# Replacements in a nanobody directed at a Clostridiaceae acylphosphatase

The nanobody covered a stretch of β-strands and the neighbouring helix on acylphosphatase from a Clostridiaceae bacterium, a surface that mixes hydrophobic and charged side chains. All structures were modelled, and every effect on binding is a prediction drawn from them, not a measurement.

Target: MVRDFFIIKGYVQGVGFRYFVSYTAKLYDLTGWIKNCDDGSVQMEAQGKKDSLEEFINKIKIGNGFCEIEDIFINEIKPVKNERNFKIIY

Starting nanobody: QVQLQESGGGLVQAGGSLRLSCAASGSDFIIGTTDWDRQAPGKQRELVATILTSYLISYADSVKGRFTISRDNAKNTVYLQMNSLKPEDTAVYYCNAKIYTPDRGIYDYWGQGTQVTVSS

Predicted complex (target, then binder):
């Protein structure tokens, strides 16, 4: 199990990005959370199998056709126990 | 303040090995995507290796199979293990990292560079 912290900059708010990411995370059996930040960035944590996270990262970099990622920050963090869903935090 | 410091360069004979280190220091930061670049005299700076995460790593074709990038998060240090060195690997090696701080967000930081010289 691997867990990553993400900060995503670009045209990523108001374009369905969080819903696209949440849907994609569930397809790859990832757990975690995603939120919009006041500075226009999106932050998230995602946890799952290493191969699933690799595919997930590649998928979200391509986007949903409406967002534009300018910069992506990823840092490996300590996994958590008993996380069962991927939540959008408001 | 966050600072990056490269170390581990030097003079080595062809076929030899060196391990470069890029250590981040400071307070209240998280190190992210880290690159090793190099620049030989009279040449453009080139990307050598990138680590996004321990499982998302890429290399320039010229170094694949010889160089290995890795990260030790407990030490906030990224390594470049360079094996089977060739005279063509002679360059100044720079680390460049994206670093997050709560008060500034994400910024790119560069070290000062470390010289690697490979003699035949």

Numbering runs sequentially along each chain and follows no antibody scheme. At the start, binder CDR1 lay against target Phe73 and Asn75, CDR2 reached the helix and Glu76, and CDR3 met Ile7, Lys9, Asp71 and Phe73. Each round altered the binder and was compared with the baseline, the best design up to then.

## Round 1: Ser54Lys

Ser54Lys, in CDR2, was expected to hurt binding severely. Serine had hydrogen-bonded to target Glu76, partly through the backbone. Although lysine complements that acid in charge, the variant could not be placed reliably, and the starting design stayed.

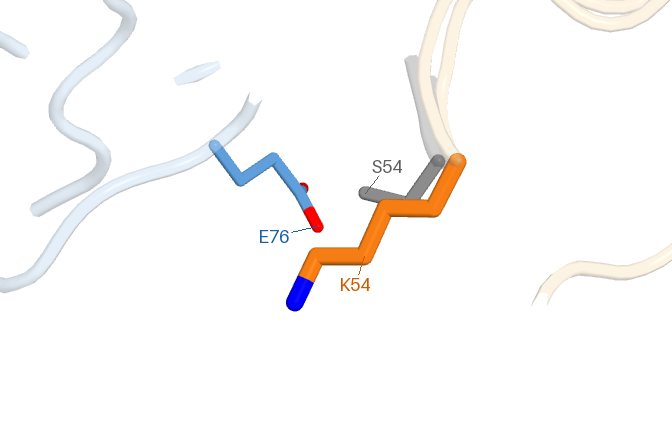
Ser54Lys beside target Glu76, with the old side chain gray, the new one orange and target residues blue. Throughout, dashed lines are the polar contacts of just the one model drawn; the text follows the consensus of the predictions, so the two can differ.

## Round 2: Ser54Asn/Lys98Gly

With Ser54Asn/Lys98Gly, predicted affinity was far lower. Glycine removed the CDR3 lysine that had formed a salt bridge with target Asp71, while asparagine enlarged position 54. No dependable complex emerged, and either replacement could have been responsible.

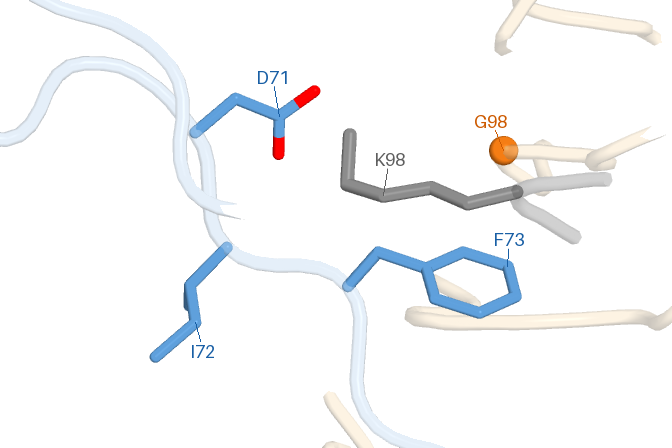
Lys98Gly near target Asp71, Ile72 and Phe73.

## Round 3: Tyr55Asp

Tyr55Asp gave a large predicted loss. This CDR2 tyrosine had rested against target Val2, Asp4 and helix residues Lys50, Leu53, Glu54 and Ile57, hydrogen-bonding to Asp4. The variant's placement was uncertain, plausibly because aspartate gave up the ring and brought negative charge near target acids.

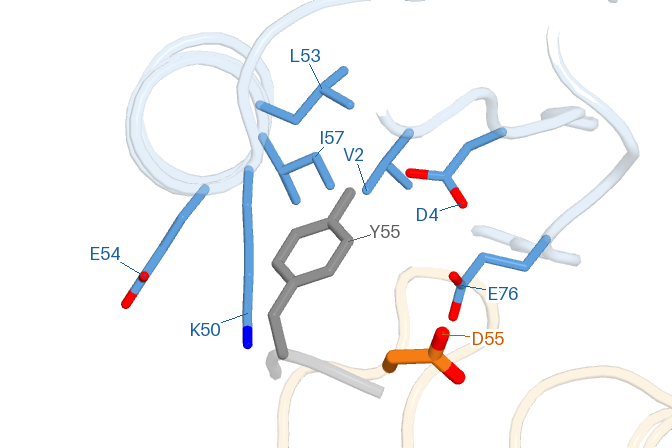
Tyr55Asp, laid onto the earlier pose, among target Val2, Asp4, Lys50 and Leu53.

## Round 4: Ser54Arg

Ser54Arg was predicted to be very harmful. Like lysine, arginine yielded no trustworthy pose, suggesting that a long, positive side chain could not substitute for serine's short-range hydrogen bonding to target Glu76.

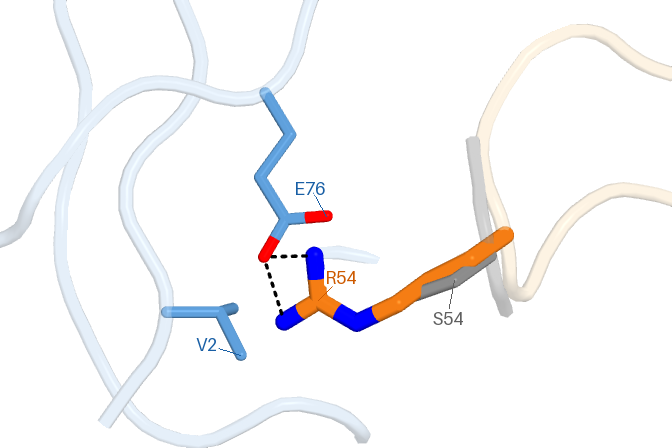
Ser54Arg with target Val2 and Glu76.

## Round 5: Leu52Val

Leu52Val was expected to enhance affinity and became the baseline. The CDR2 leucine had only grazed target Lys61 and Ile74, whereas the shorter valine settled against Ile74, perhaps a closer hydrophobic fit. Binder Thr53 shifted from Ile74 to Glu76, Lys98 gained target Phe73, and Tyr55 left target Glu54 and Ile57.

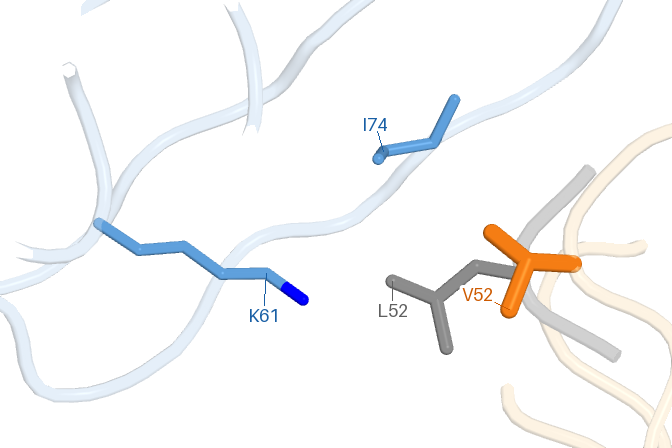
Leu52Val near target Lys61 and Ile74.

## Round 6: Ser54Gln/Ile99Phe

Ser54Gln/Ile99Phe was expected to reduce affinity. Glutamine kept the backbone hydrogen bond to target Glu76 but exchanged serine's other bond for packing. In CDR3, phenylalanine 99 remained as marginal to target Phe73 as isoleucine had been. The lost bond may have contributed, but the pair was not separated.

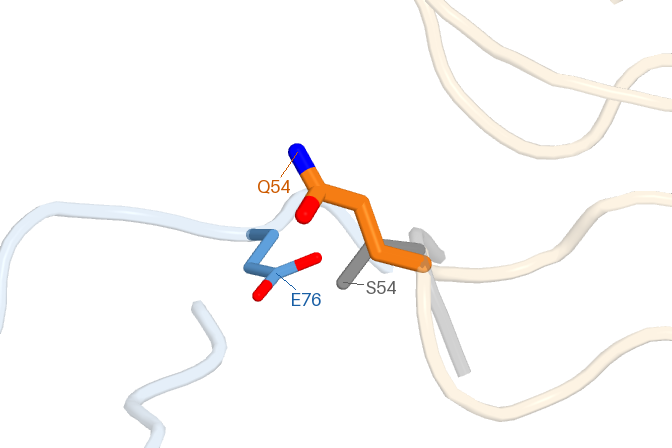
Ser54Gln beside target Glu76.

## Round 7: Ile30Leu/Ile106Phe

Ile30Leu/Ile106Phe produced a predicted gain, and both were carried forward. In CDR1, Leu30 added target Phe5 to Phe73 and Asn75. In CDR3, Phe106 retained Ile7, Lys9 and Phe73, reached Asp71 and Ile72, and formed a backbone hydrogen bond to Lys9. Broader coverage of the strands, from either or both, apparently outweighed binder Asp108 approaching the like-charged target Asp71.

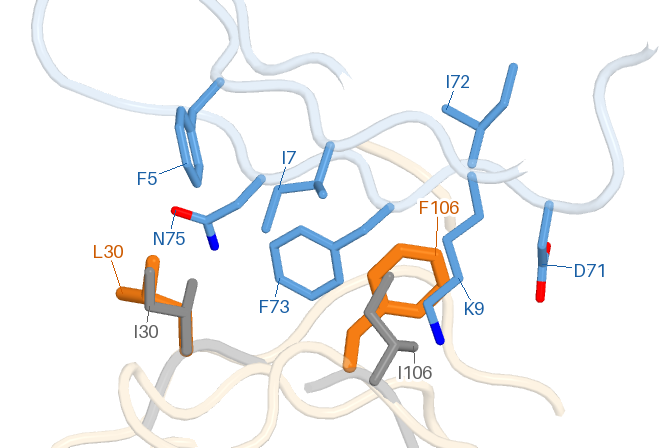
Ile30Leu/Ile106Phe with target Phe5, Ile7, Lys9, Asp71, Phe73 and Asn75.

## Round 8: Val52Asp/Leu56Lys

For Val52Asp/Leu56Lys, predicted affinity was much lower. Asp52 traded packing on target Ile74 for a salt bridge with Lys61, and Lys56 lost leucine's contact with target Glu54. The binder shifted, breaking the backbone bond from its Ile31 to target Asn75. New CDR1 contacts and the salt bridge evidently did not compensate.

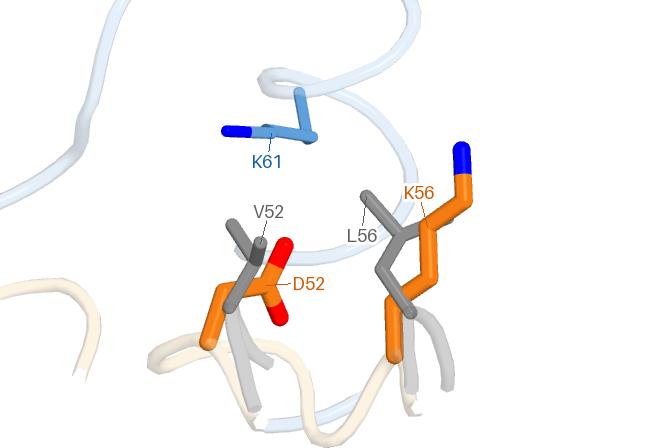
Val52Asp/Leu56Lys near target Lys61, with the old binder laid onto the new pose.

## Round 9: Ser54Lys/Tyr100Val

Ser54Lys/Tyr100Val was expected to hurt greatly. Lys54 now formed a salt bridge with target Glu76, but without serine's hydrogen bonds. In CDR3, the smaller Val100 kept target Phe73 and lost Ile7. Lys54 had already fared poorly alone, so valine's share was unclear.

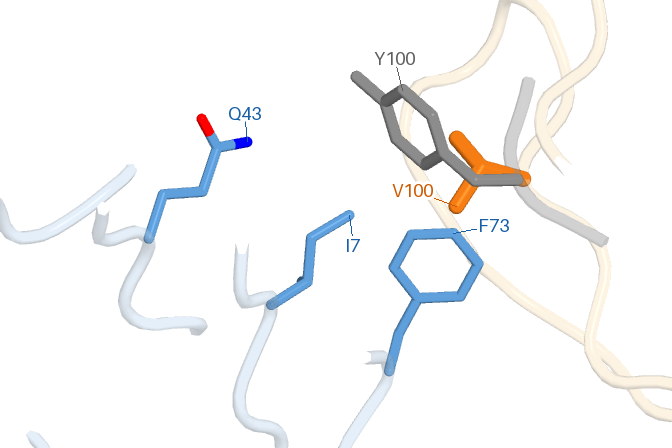
Tyr100Val near target Ile7, Gln43 and Phe73.

## Round 10: Tyr55Lys/Phe106Trp

Tyr55Lys/Phe106Trp brought a steep predicted loss. It altered the ring beside the target helix together with the ring across the strands. Without a credible pose, the effects of a flexible, charged lysine and a bulkier tryptophan could not be distinguished.

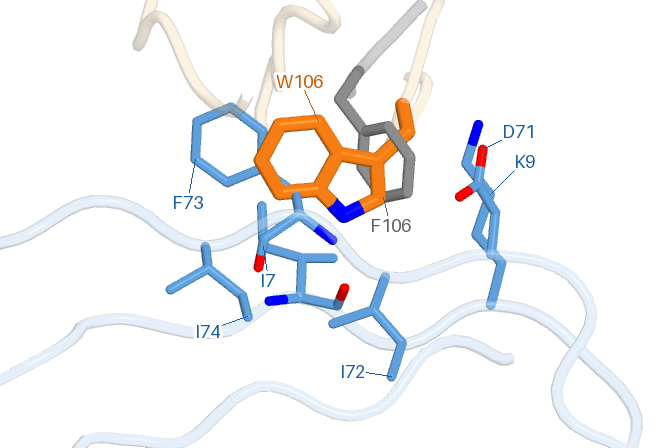
Phe106Trp, laid onto the earlier pose, with target Ile7, Lys9, Asp71 and Phe73.

## Round 11: Ile31Leu/Lys98Arg

Ile31Leu/Lys98Arg was expected to reduce affinity sharply. Yet Leu31 preserved the backbone bond to target Asn75, and Arg98 still met Asp71 and Phe73. The losses lay elsewhere, including the bond from binder Phe106 to target Lys9, so these conservative replacements may have disturbed the loops indirectly.

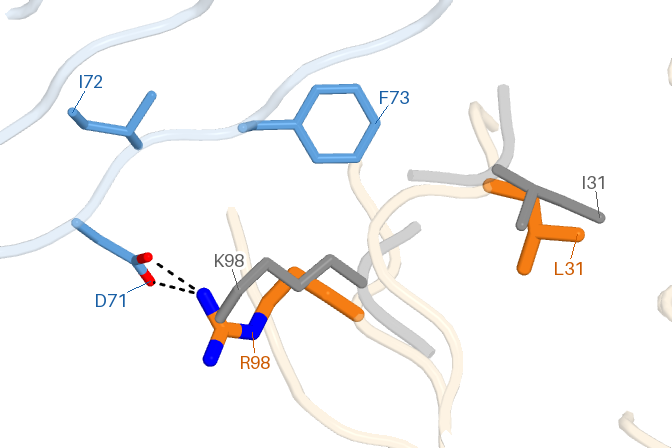
Ile31Leu/Lys98Arg with target Asp71, Ile72 and Phe73.

## Round 12: Phe106Pro

Phe106Pro was predicted to be highly harmful. Proline still touched target Ile7 and Phe73 but lost Lys9, Asp71 and Ile72. It lacks both phenylalanine's reach and a backbone NH, which could explain the reduced packing and the missing hydrogen bond to Lys9.

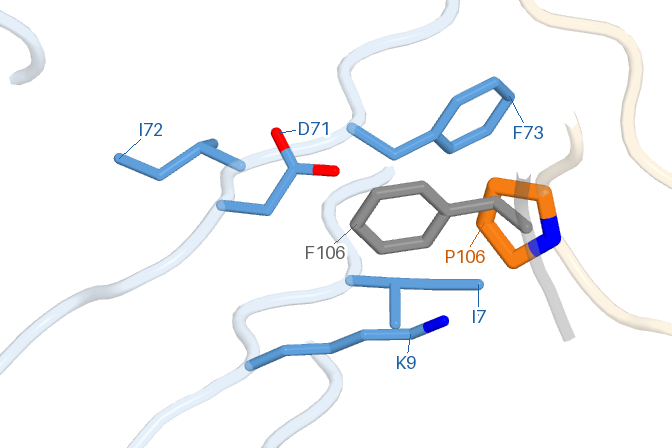
Phe106Pro with target Ile7, Lys9, Asp71, Ile72 and Phe73.

## Round 13: Ser54Leu

Predicted affinity with Ser54Leu was lower. Leucine, having no hydroxyl, merely leaned on target Glu76. Binder Thr53 formed hydrogen bonds to target Asp4 and Glu76, perhaps softening the loss, but serine remained preferred.

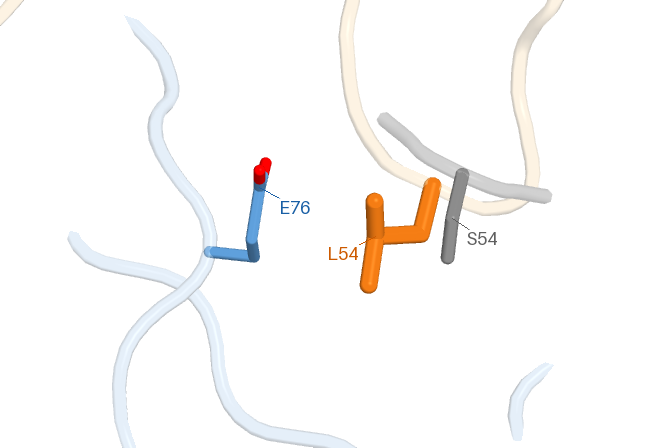
Ser54Leu beside target Glu76.

## Round 14: Tyr55Asn/Leu56Phe

Tyr55Asn/Leu56Phe led to a large predicted loss. Asn55 touched only target Lys50, giving up Val2, Leu53, Glu76 and the hydrogen bond to Asp4. Phe56 added target Ile57 to Glu54, seemingly too little to offset the missing tyrosine.

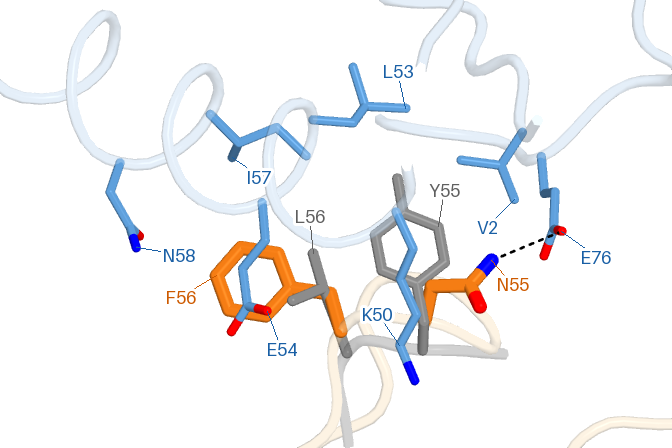
Tyr55Asn/Leu56Phe with target Val2, Lys50, Leu53, Glu54 and Ile57.

## Round 15: Gly32Val/Leu56His

Gly32Val/Leu56His was expected to hurt badly. The CDR1 glycine had skimmed target Phe73 and Ile74, and Leu56 had rested on target Glu54. Valine may have crowded the loop, but with no reliable complex, neither replacement could be singled out.

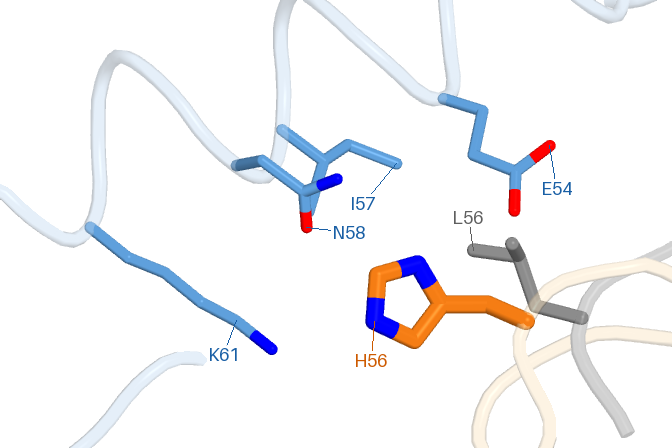
Leu56His near target Glu54, Ile57, Asn58 and Lys61.

## Round 16: Tyr55Phe/Leu56Arg

Tyr55Phe/Leu56Arg gave a predicted loss. Phe55 kept target Val2, Lys50 and Glu76 but lost Leu53 and, lacking the hydroxyl, the bond to Asp4. Arg56 lay against target Ile57 instead of pairing with Glu54. The retained ring may explain why this loss was milder than with other replacements of Tyr55.

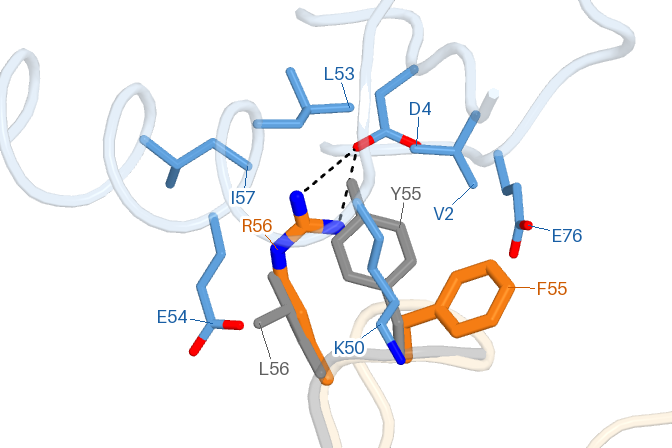
Tyr55Phe/Leu56Arg with target Val2, Asp4, Lys50, Glu54 and Ile57.

## Round 17: Gly32Phe/Phe106Val

With Gly32Phe/Phe106Val, predicted affinity was far lower. Phe32 spread over target Phe5, Ile7, Phe73, Ile74 and Asn75, but the pose moved and binder Leu30 lost Phe73 and Asn75. Val106 retained only Phe73. The new ring appeared to displace existing packing as much as add to it.

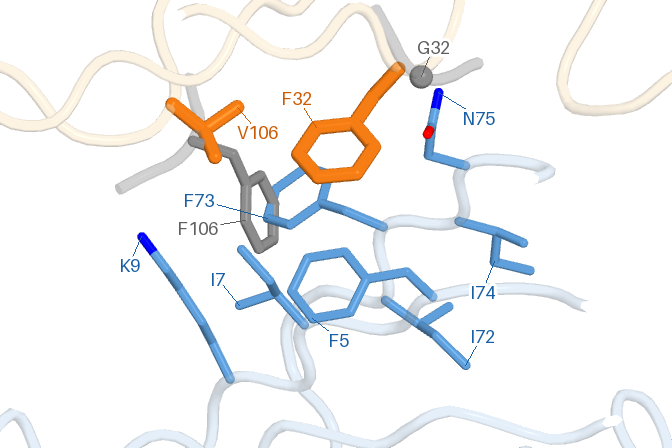
Gly32Phe/Phe106Val with target Phe5, Ile7, Lys9, Phe73 and Asn75.

## Round 18: Ile99Thr

Ile99Thr was predicted to be strongly harmful. Both side chains scarcely reached target Phe73, so direct contacts did not explain this. Binder Phe106 lost its bond to target Lys9, hinting that isoleucine supported the shape of CDR3.

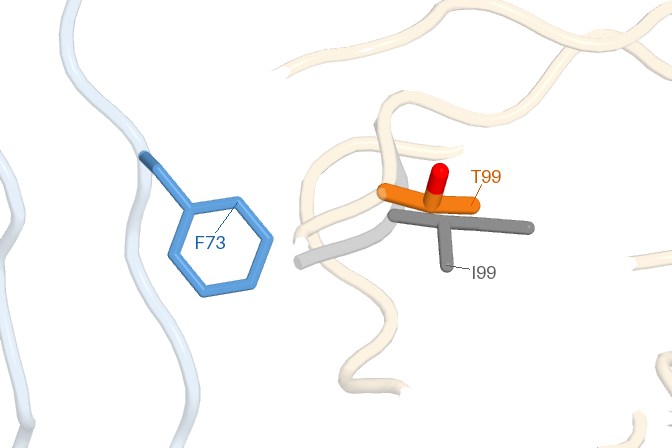
Ile99Thr near target Phe73.

## Round 19: Thr33Asn/Leu56Ile

Thr33Asn/Leu56Ile was expected to help, and both were kept. The CDR1 threonine had only brushed target Ile74, whereas asparagine hydrogen-bonded to the backbone of Ile72 and Ile74. Ile56 lay against target Glu54 as leucine had. The amide's new bonds were the likelier cause, although neither replacement was tried alone.

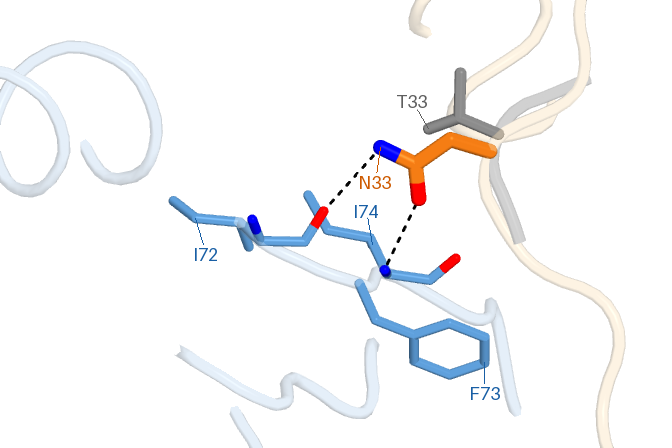
Thr33Asn with target Ile72, Phe73 and Ile74.

## The resulting design and the target's preferences

The best design combined Ile30Leu/Thr33Asn/Leu52Val/Leu56Ile/Ile106Phe. Its interface was modelled with confidence, and its predicted affinity was far higher than at the start.

Final nanobody: QVQLQESGGGLVQAGGSLRLSCAASGSDFLIGNTDWDRQAPGKQRELVATIVTSYIISYADSVKGRFTISRDNAKNTVYLQMNSLKPEDTAVYYCNAKIYTPDRGFYDYWGQGTQVTVSS

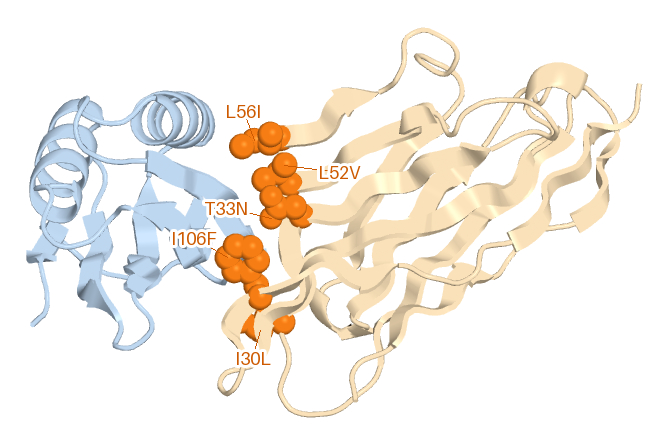
The whole final complex, with the target pale blue, the binder pale orange and side chains that differ from the start as orange spheres.

Along the target strands, the predictions favored hydrophobic cover: binder Leu30 on Phe5 and Asn75, a compact Val52 on Ile74, Tyr100 on Ile7 and Phe73, and Phe106 spanning Ile7, Lys9 and Asp71 to Phe73. They also favored polar partners along the strand edge, with binder Asn33 bonding to the backbone of Ile72 and Ile74, Ile31 to Asn75 through its own backbone, and Lys98 pairing with Asp71.

Towards the helix, the predictions favored a small hydroxyl at binder position 54 for target Glu76, and tyrosine at 55, whose ring lay against Val2, Lys50 and Leu53 while it bonded to Asp4. An aliphatic residue at 56 fared best, though that position was never varied alone.

The predictions disfavored larger side chains at binder position 54, loss of the ring at 55 or 106, and a polar threonine at 99. Enlarging Gly32 or charging 52 and 56 also fared poorly, but only pairs of replacements tested these. No design that exchanged existing packing or hydrogen bonds for a new salt bridge was predicted to bind better.